Q: The target is the cupin from Paracoccus halophilus, and the binder is a 76-residue minibinder.
Target sequence: MSKDIMPEGTKLGPVGSEVIYENDLVRVWSLRLPAGATQDWHRHDLDYLVIPIVPSDNNVMVFADGREKPTTETPGDALWRQAGPPHKLENRGTIDYQNVLVEFKKS
Starting binder sequence: MLLEEIVVALALALESLPETRSDRERSRRRVRASMRALGFDAEFGPFESPDVVDLTLTRDGVEYPFRLRFDDEESN

Predicted structure:
């Protein structure tokens, strides 16, 4: 419960850059996140799958309570994650990161 | 473009996998059927654990290996 509290005035953006496919069961996003850039505050209200298109060894999820979680994402991984608290994704590396993210509409 | 198509196919095949994770054989049959409908053969690897399973998709003789990771610990 405390993990869902955002700083006052914080606005939540989309979970990706562009929706590339959608039907009754899934919504699929592409994300492009240049080196040094941040995907601003967003929240996953649905369970989702992350499929990295390029490797990244320095992406960091930053949560509203200040917790940081480095992500281990390698092409070939398909990372299933539960809906969770708001976070940012910071690309602290030198590689332009890309993924495909699938939201599961049912359940 | 082709990679995006494969990812979408994988996503559709896996949409119910979290709900049926404890029923491995039913989940595998659903994944294989969904992938076959999209033109892919699907083969689950020999490595299994509660949180990791390998899945290889094959179309036109080309293999696309995936390591499915269930990252439940992130929500805690």
The structures here are computed models, and every shift in binding is a prediction, not a measurement. I wonder if you could help me understand the effect of D72M, in a binder loop, on how well the binder recognises the target.

A: Recognition is predicted to improve, so D72M becomes part of the current lead. The original Asp72 makes no steady contact with the target, whereas Met72 rests against the target's Trp80. A likely reason is that a hydrophobic side chain suits the neighbourhood of that large aromatic ring better than a charged one.

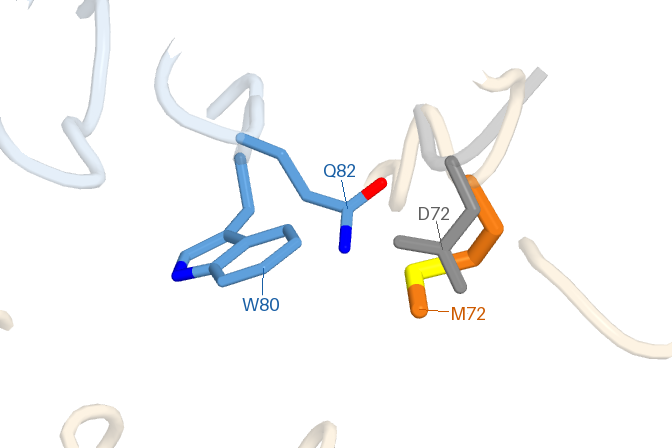
D72M in close-up, with the old side chain in gray, the new one in orange, and the target's Trp80 and Gln82 in blue. These views use one predicted model apiece and draw its polar contacts as dashes; a bond that most other predictions lack is treated as absent in the text.

Q: What consequence does L12M + R67T have for binding? Leu12 is in helix 1 and Arg67 in strand 3.

A: None that the predictions can see; binding is essentially unchanged and the current lead stays. Met12 still lies against the target's Leu25, as Leu12 does. At position 67, the binder's backbone hydrogen-bonds to the backbone of the target's Gly76 and Ala78, and those bonds remain with threonine. That probably explains why the side chain can change so freely.

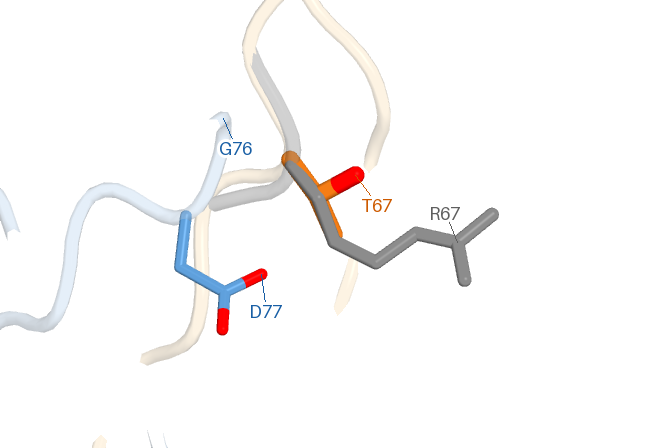
The R67T mutation beside the target's Gly76 and Asp77.

Q: Does L3W + F66L leave the binding affinity intact? Leu3 is near the start of helix 1, and Phe66 is in strand 3.

A: No, predicted affinity drops, and the candidate is set aside. In the current lead both residues touch the target only lightly: Leu3 at Ile53, Phe66 at Gly76 and Ala78. The model of this candidate is too uncertain to show what replaces those contacts. Tryptophan's bulk could be hard to accommodate, but the two mutations came together and neither can be blamed alone.

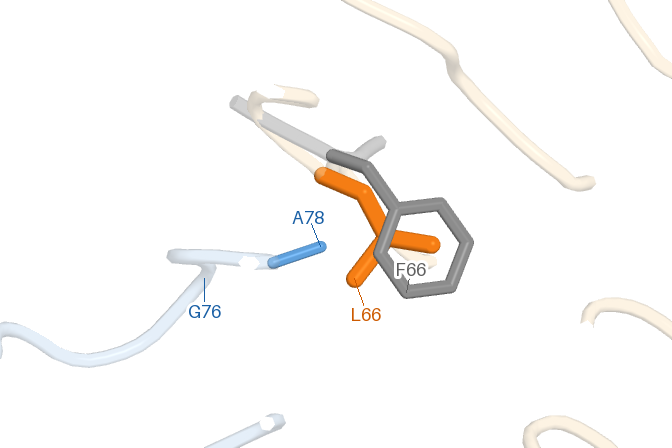
The F66L mutation beside the target's Gly76 and Ala78.

Q: In terms of binding, is the R69Y variant an improvement or a regression over the current lead? Arg69 is in strand 3.

A: A regression, and a large one by prediction, so the arginine stays. Arg69 forms a salt bridge with the target's Asp77, lies against Leu79, and shares backbone hydrogen bonds with Ala78 and Trp80. Tyrosine cannot supply the positive charge, which may contribute. The candidate's binding pose is not reliable enough to say which contacts are really lost, so the size of the fall remains unexplained.

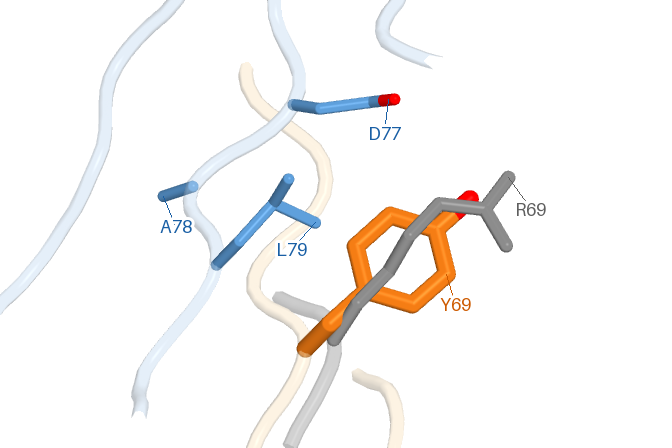
The R69Y mutation beside the target's Asp77, Ala78 and Leu79.

Q: I wonder if you could help me understand the effect of V8T + F70L on recognition. Val8 is in helix 1 and Phe70 in strand 3.

A: Recognition is predicted to suffer, and the current lead is kept. Val8 sits against the target's Tyr21, and Phe70 against Trp80. Threonine is more polar than valine, and leucine lacks phenylalanine's aromatic ring, so either swap could weaken a hydrophobic contact. The pair was not separated, and the new pose is too uncertain to apportion the loss.

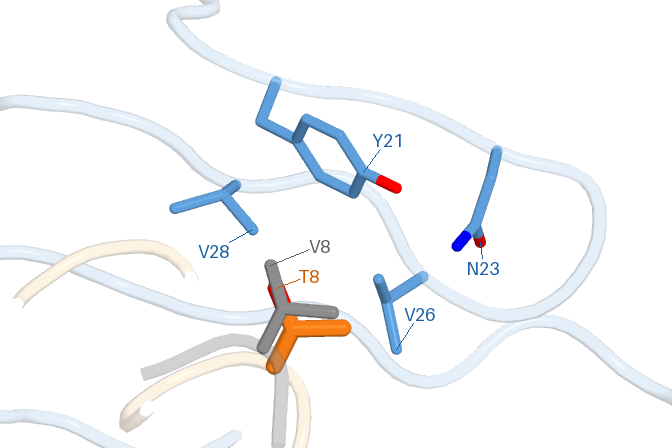
The V8T mutation beside the target's Tyr21, Asn23, Val26 and Val28.

Q: What consequence does L14V + E15R have for binding? The two positions are neighbours in helix 1.

A: Binding is predicted to become much stronger, and both mutations join the current lead. Val14 keeps the contact with the target's Leu49 that Leu14 had. Glu15 only grazes Phe104, while Arg15 lies against that ring and its side chain hydrogen-bonds to the backbone of Leu25 and Lys105. Arginine's longer, hydrogen-bonding side chain is a plausible source of the gain, though this pair alone doesn't prove it. The binder's Leu10 also settles against Leu49 and Ile51.

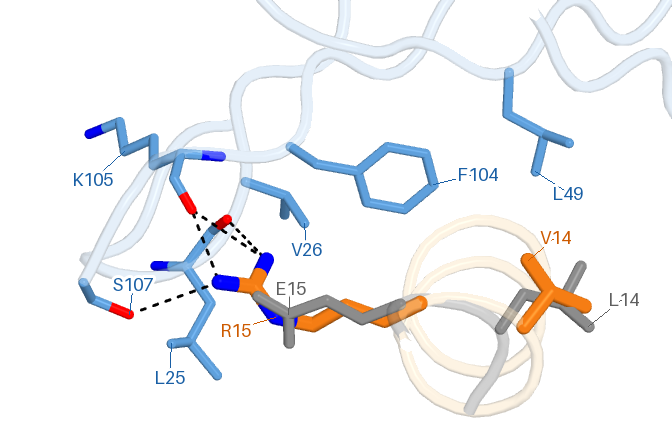
The E15R and L14V mutations beside the target's Leu25, Val26, Leu49, Phe104, Lys105 and Ser107.

Q: Does L10P + F70Y leave the binding affinity intact? Leu10 is in helix 1, Phe70 in strand 3.

A: No, predicted affinity drops sharply, and the current lead stands. Tyr70 still lies against the target's Trp80, but Pro10 has no steady contact where Leu10 met Leu49 and Ile51. The whole pose shifts: the binder's Val7 loses Ile51 and Val100, and Val14 loses Leu49, while Leu12 picks up Phe104. Proline disrupts helices, which is the likeliest cause, although the mutations were not tested apart.

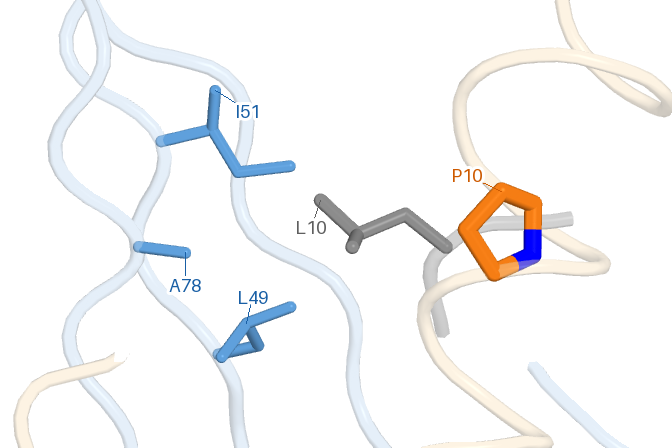
The L10P mutation beside the target's Leu49, Ile51 and Ala78.

Q: In terms of binding, is the L68N + F70V variant an improvement or a regression? Both positions are in strand 3.

A: A regression, again predicted to be large, so nothing changes in the current lead. Leu68 has only a glancing contact with the target's Ala78, while Phe70 covers Trp80. Valine is smaller and not aromatic, and asparagine brings polarity in place of a hydrophobic side chain. Either could hurt, but the candidate has no dependable pose and the two effects cannot be told apart.

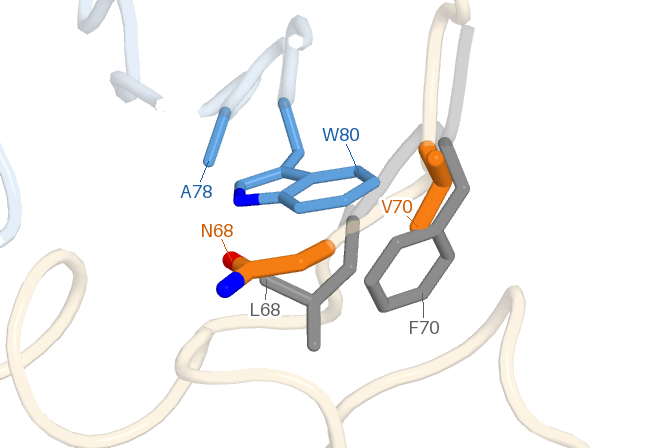
The F70V and L68N mutations beside the target's Ala78 and Trp80.

Q: I wonder if you could help me understand the effect of F70W + M72V on recognition, at the end of strand 3 and in the loop after it.

A: Recognition looks essentially the same in the predictions, and the current lead is retained. Trp70 keeps an aromatic ring against the target's Trp80. Val72 reaches Trp80 and Gln82 only faintly, where Met72 had a fuller contact with Trp80, and the binder's Pro18 also loses its contact with that ring. The retained aromatic contact may help offset these losses.

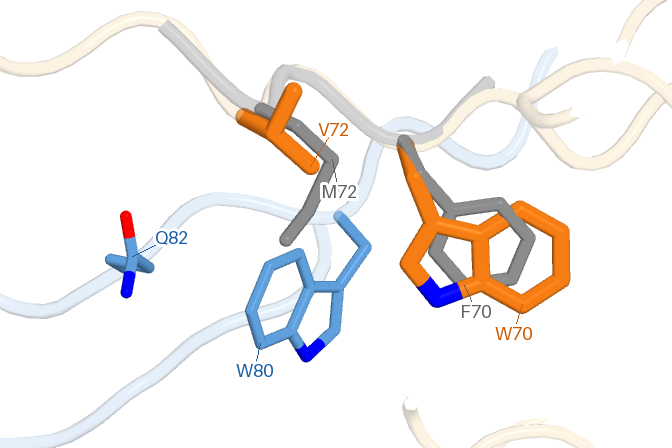
The M72V and F70W mutations beside the target's Trp80 and Gln82.

Q: What consequence does R67G + E73D have for binding? Arg67 is in strand 3 and Glu73 in the loop.

A: None; predicted binding is unchanged, and the current lead remains. Gly67 keeps the backbone hydrogen bonds to the target's Gly76 and Ala78, which fits a position whose side chain matters little. Asp73 forms a salt bridge with the target's Lys69, and the binder's Asn76 gains a hydrogen bond to the same lysine. These extra polar contacts bring no visible overall benefit.

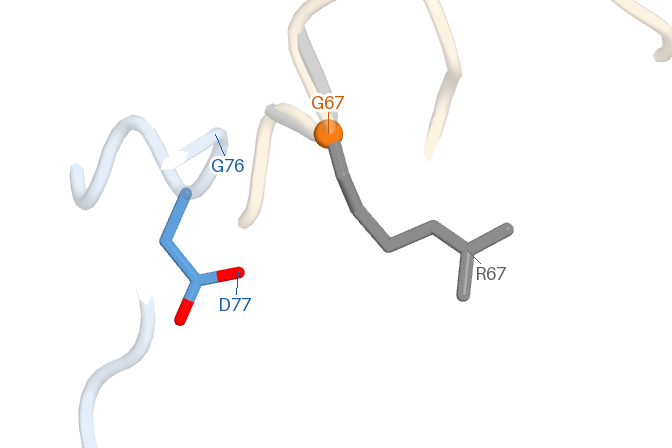
The R67G mutation beside the target's Gly76 and Asp77.

Q: R69Y again, this time in the current lead, which now carries Val14 and Arg15. Does it leave the binding affinity intact?

A: Yes, predicted affinity is intact, though there is no gain and Arg69 stays. Tyr69 gives up the salt bridge but lies against the target's Asp77 and Leu79, with the backbone hydrogen bonds to Ala78 and Trp80 preserved. The binder's Asp71 loses its salt bridge with Arg81. Aromatic packing may compensate for the lost charge pairing here. The contacts do not settle why the same mutation fell so far in the earlier lead.

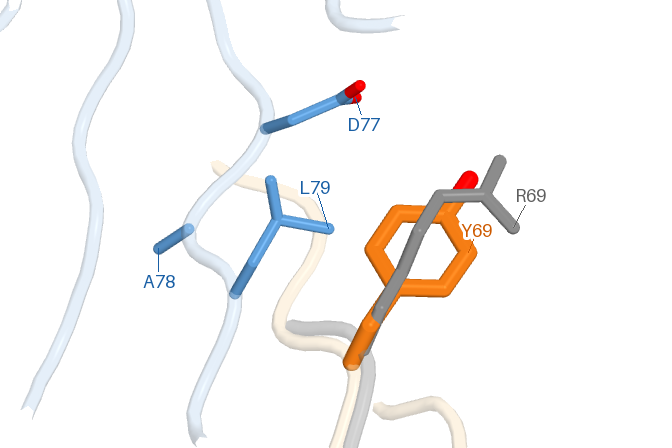
The R69Y mutation in the later lead, beside the target's Asp77, Ala78 and Leu79.

Q: In terms of binding, is the V7L + L12N variant an improvement or a regression? Both positions are in helix 1.

A: A regression by prediction, and the current lead is kept. Leu7 still meets the target's Val100 but loses Ile51, and Asn12 hardly contacts Leu25, where Leu12 sat firmly. New contacts from the binder's Glu4 to Tyr21 and Val14 to Phe104 do not make up the difference. Polar asparagine is probably a poor match for Leu25, but the share of each mutation is unknown.

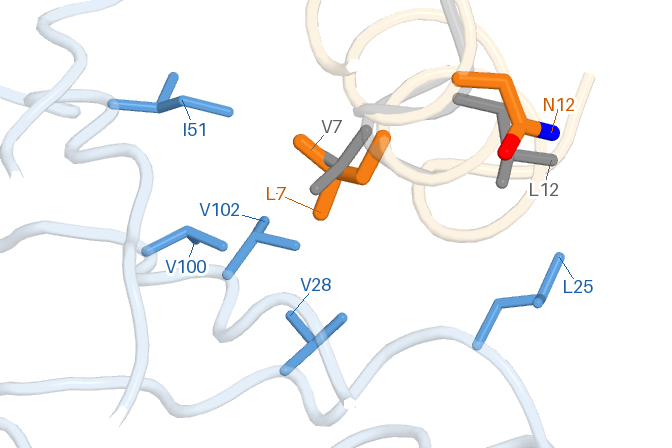
The V7L and L12N mutations beside the target's Leu25, Val28, Ile51, Val100 and Val102.

Q: I wonder if you could help me understand the effect of V8L, in helix 1, on recognition.

A: Recognition looks essentially the same by prediction, so Val8 stays. Leu8 keeps the contact with the target's Tyr21, as expected from one hydrophobic side chain replacing another. Elsewhere, the binder's Val14 gains Phe104 while Pro18 loses Trp80.

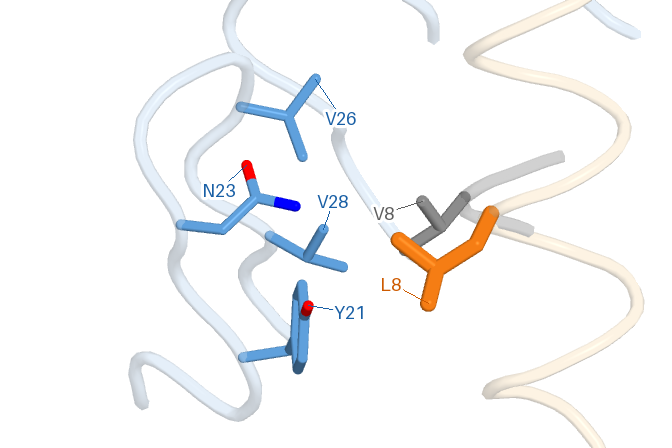
The V8L mutation beside the target's Tyr21, Asn23, Val26 and Val28.

Q: What consequence does E4L + R21P have for binding? Glu4 is in helix 1 and Arg21 in a loop.

A: Binding is predicted to become stronger, and both mutations enter the current lead. Glu4 only brushes the target's Ile20 and Tyr21, while Leu4 lies properly against Tyr21. A hydrophobic side chain probably suits that surface better than an acidic one. Position 21 has no steady contact before or after, so any contribution from Pro21 is unclear. The binder's Pro18 loses its contact with Trp80.

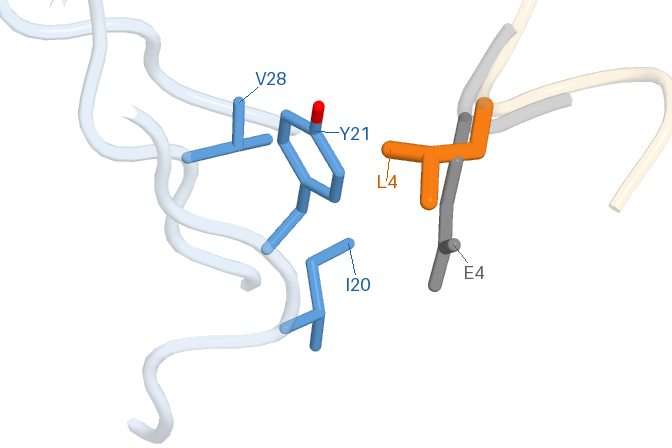
The E4L mutation beside the target's Ile20, Tyr21 and Val28.

Q: Does V7T, in helix 1, leave the binding affinity intact?

A: Yes, predicted affinity is intact, and the current lead keeps Val7. Valine sits against the target's Ile51 and Val100; threonine makes only light contact with Val28, Ile51, Val100 and Val102. Threonine is close to valine in size, which may be why the more polar side chain is tolerated.

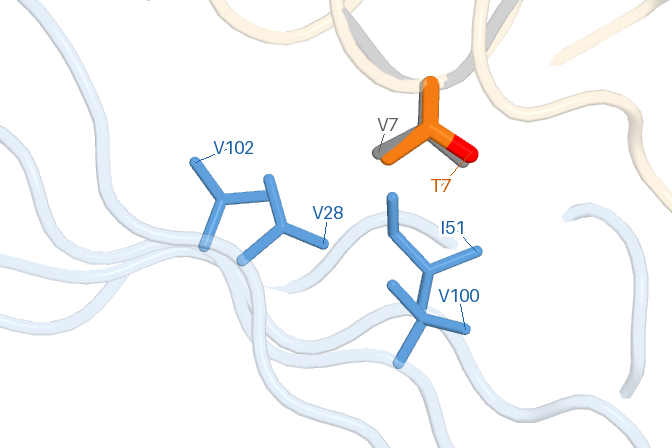
The V7T mutation beside the target's Val28, Ile51, Val100 and Val102.

Q: In terms of binding, is the A11G + V14E variant an improvement or a regression? Both positions are in helix 1.

A: A regression, predicted to be large, and the candidate is dropped. Ala11 sits against the target's Val102, and Val14 against Leu49 and Phe104. Placing a charged glutamate among hydrophobic residues is likely costly, and glycine can loosen a helix. With no trustworthy pose and no separate tests, the blame cannot be divided.

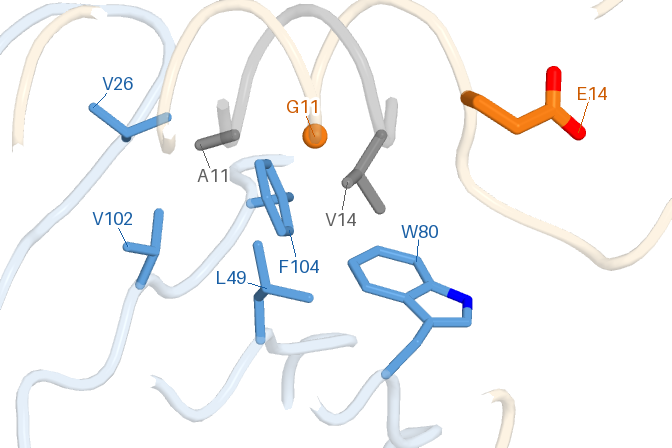
The A11G and V14E mutations beside the target's Val26, Leu49, Trp80, Val102 and Phe104.

Q: I wonder if you could help me understand the effect of L68D, in strand 3, on recognition.

A: Recognition is predicted to suffer badly, and Leu68 stays. This is a single mutation, so the loss belongs to it. Yet Leu68 has only slight contact with the target's Ala78, too little to explain such a fall. The hydrophobic side chain may instead support the binder's own fold, which a charged aspartate could disturb.

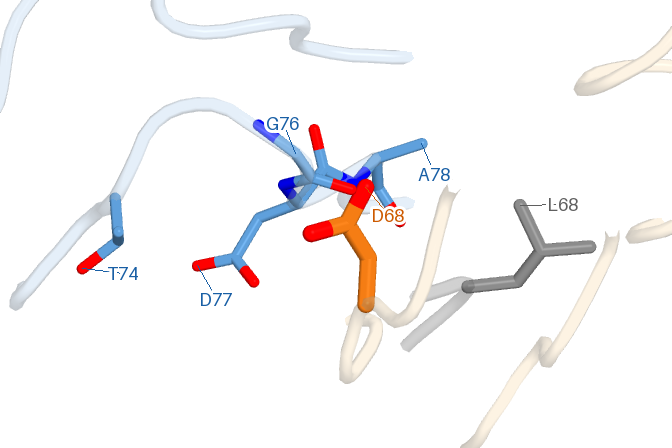
The L68D variant laid onto the earlier design's pose, with the target's Thr74, Gly76, Asp77 and Ala78.

Q: What consequence does F66Y + R69Y have for binding? Both positions are in strand 3.

A: None; predicted binding is unchanged, and the current lead holds. Tyr66 makes a fuller contact with the target's Gly76 than Phe66 does. Tyr69 swaps the salt bridge for contact with Asp77 and Leu79 and keeps the backbone hydrogen bonds to Ala78 and Trp80. The binder's Leu3 gains Ile53, while Leu10 loses Leu49. Gains and losses may roughly cancel.

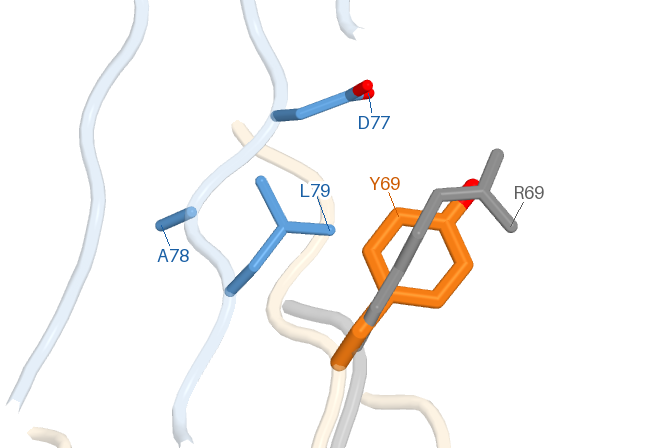
The R69Y mutation, from the candidate that also carries F66Y, beside the target's Asp77, Ala78 and Leu79.

Q: Does R15N, in helix 1, leave the binding affinity intact?

A: No, predicted affinity drops, so Arg15 is retained. Asn15 still touches the target's Phe104, but the side-chain hydrogen bonds to the backbone of Leu25 and Lys105 disappear, along with the contact with Leu25 itself. Asparagine is polar too, but shorter, so lost reach is the likely reason.

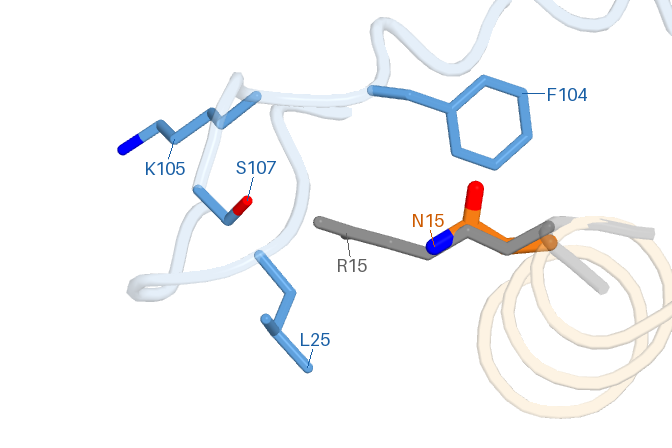
The R15N mutation beside the target's Leu25, Phe104, Lys105 and Ser107.

Q: Which design is best overall, then?

A: The current lead after E4L + R21P, which also carries D72M, L14V and E15R. It is predicted to bind far better than the starting design.
Final binder sequence: MLLLEIVVALALAVRSLPETPSDRERSRRRVRASMRALGFDAEFGPFESPDVVDLTLTRDGVEYPFRLRFDMEESN

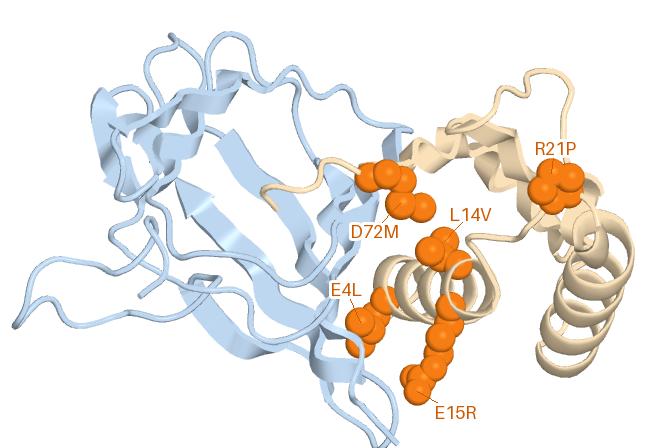
The whole final complex, with the target in pale blue, the binder in pale orange, and the side chains that differ from the start as orange spheres.

Q: What does this target want from a binder?

A: The predictions favor a hydrophobic helix face. Positions 4 and 8 meet the target's Tyr21; leucine suits position 4, and valine or leucine works at 8. Positions 7, 10, 11 and 14 cover Leu49, Ile51, Val100, Val102 and Phe104. Small or medium hydrophobic residues serve there, though threonine is tolerated at 7. Proline at 10 and glutamate at 14 are best avoided, with the caution that each was tested alongside another mutation.

Position 15 favors arginine, long enough to hydrogen-bond to the backbone of Leu25 and Lys105 while lying against Phe104. The loss with R15N supports this directly.

In strand 3, backbone pairing with Gly76, Ala78 and Trp80 is worth preserving. The side chain at 67 is flexible, and 69 accepts arginine or, in the later leads, tyrosine. Position 70 favors an aromatic ring against Trp80: tryptophan held level, while leucine and valine appeared only in losing pairs. Leucine at 68 deserves protection despite its slight contact, since aspartate there is predicted to be very damaging. Asp71 offers an acid to the target's Lys69 and Arg81, but no replacement was tested. At 72, a hydrophobic residue near Trp80 is favored over aspartate.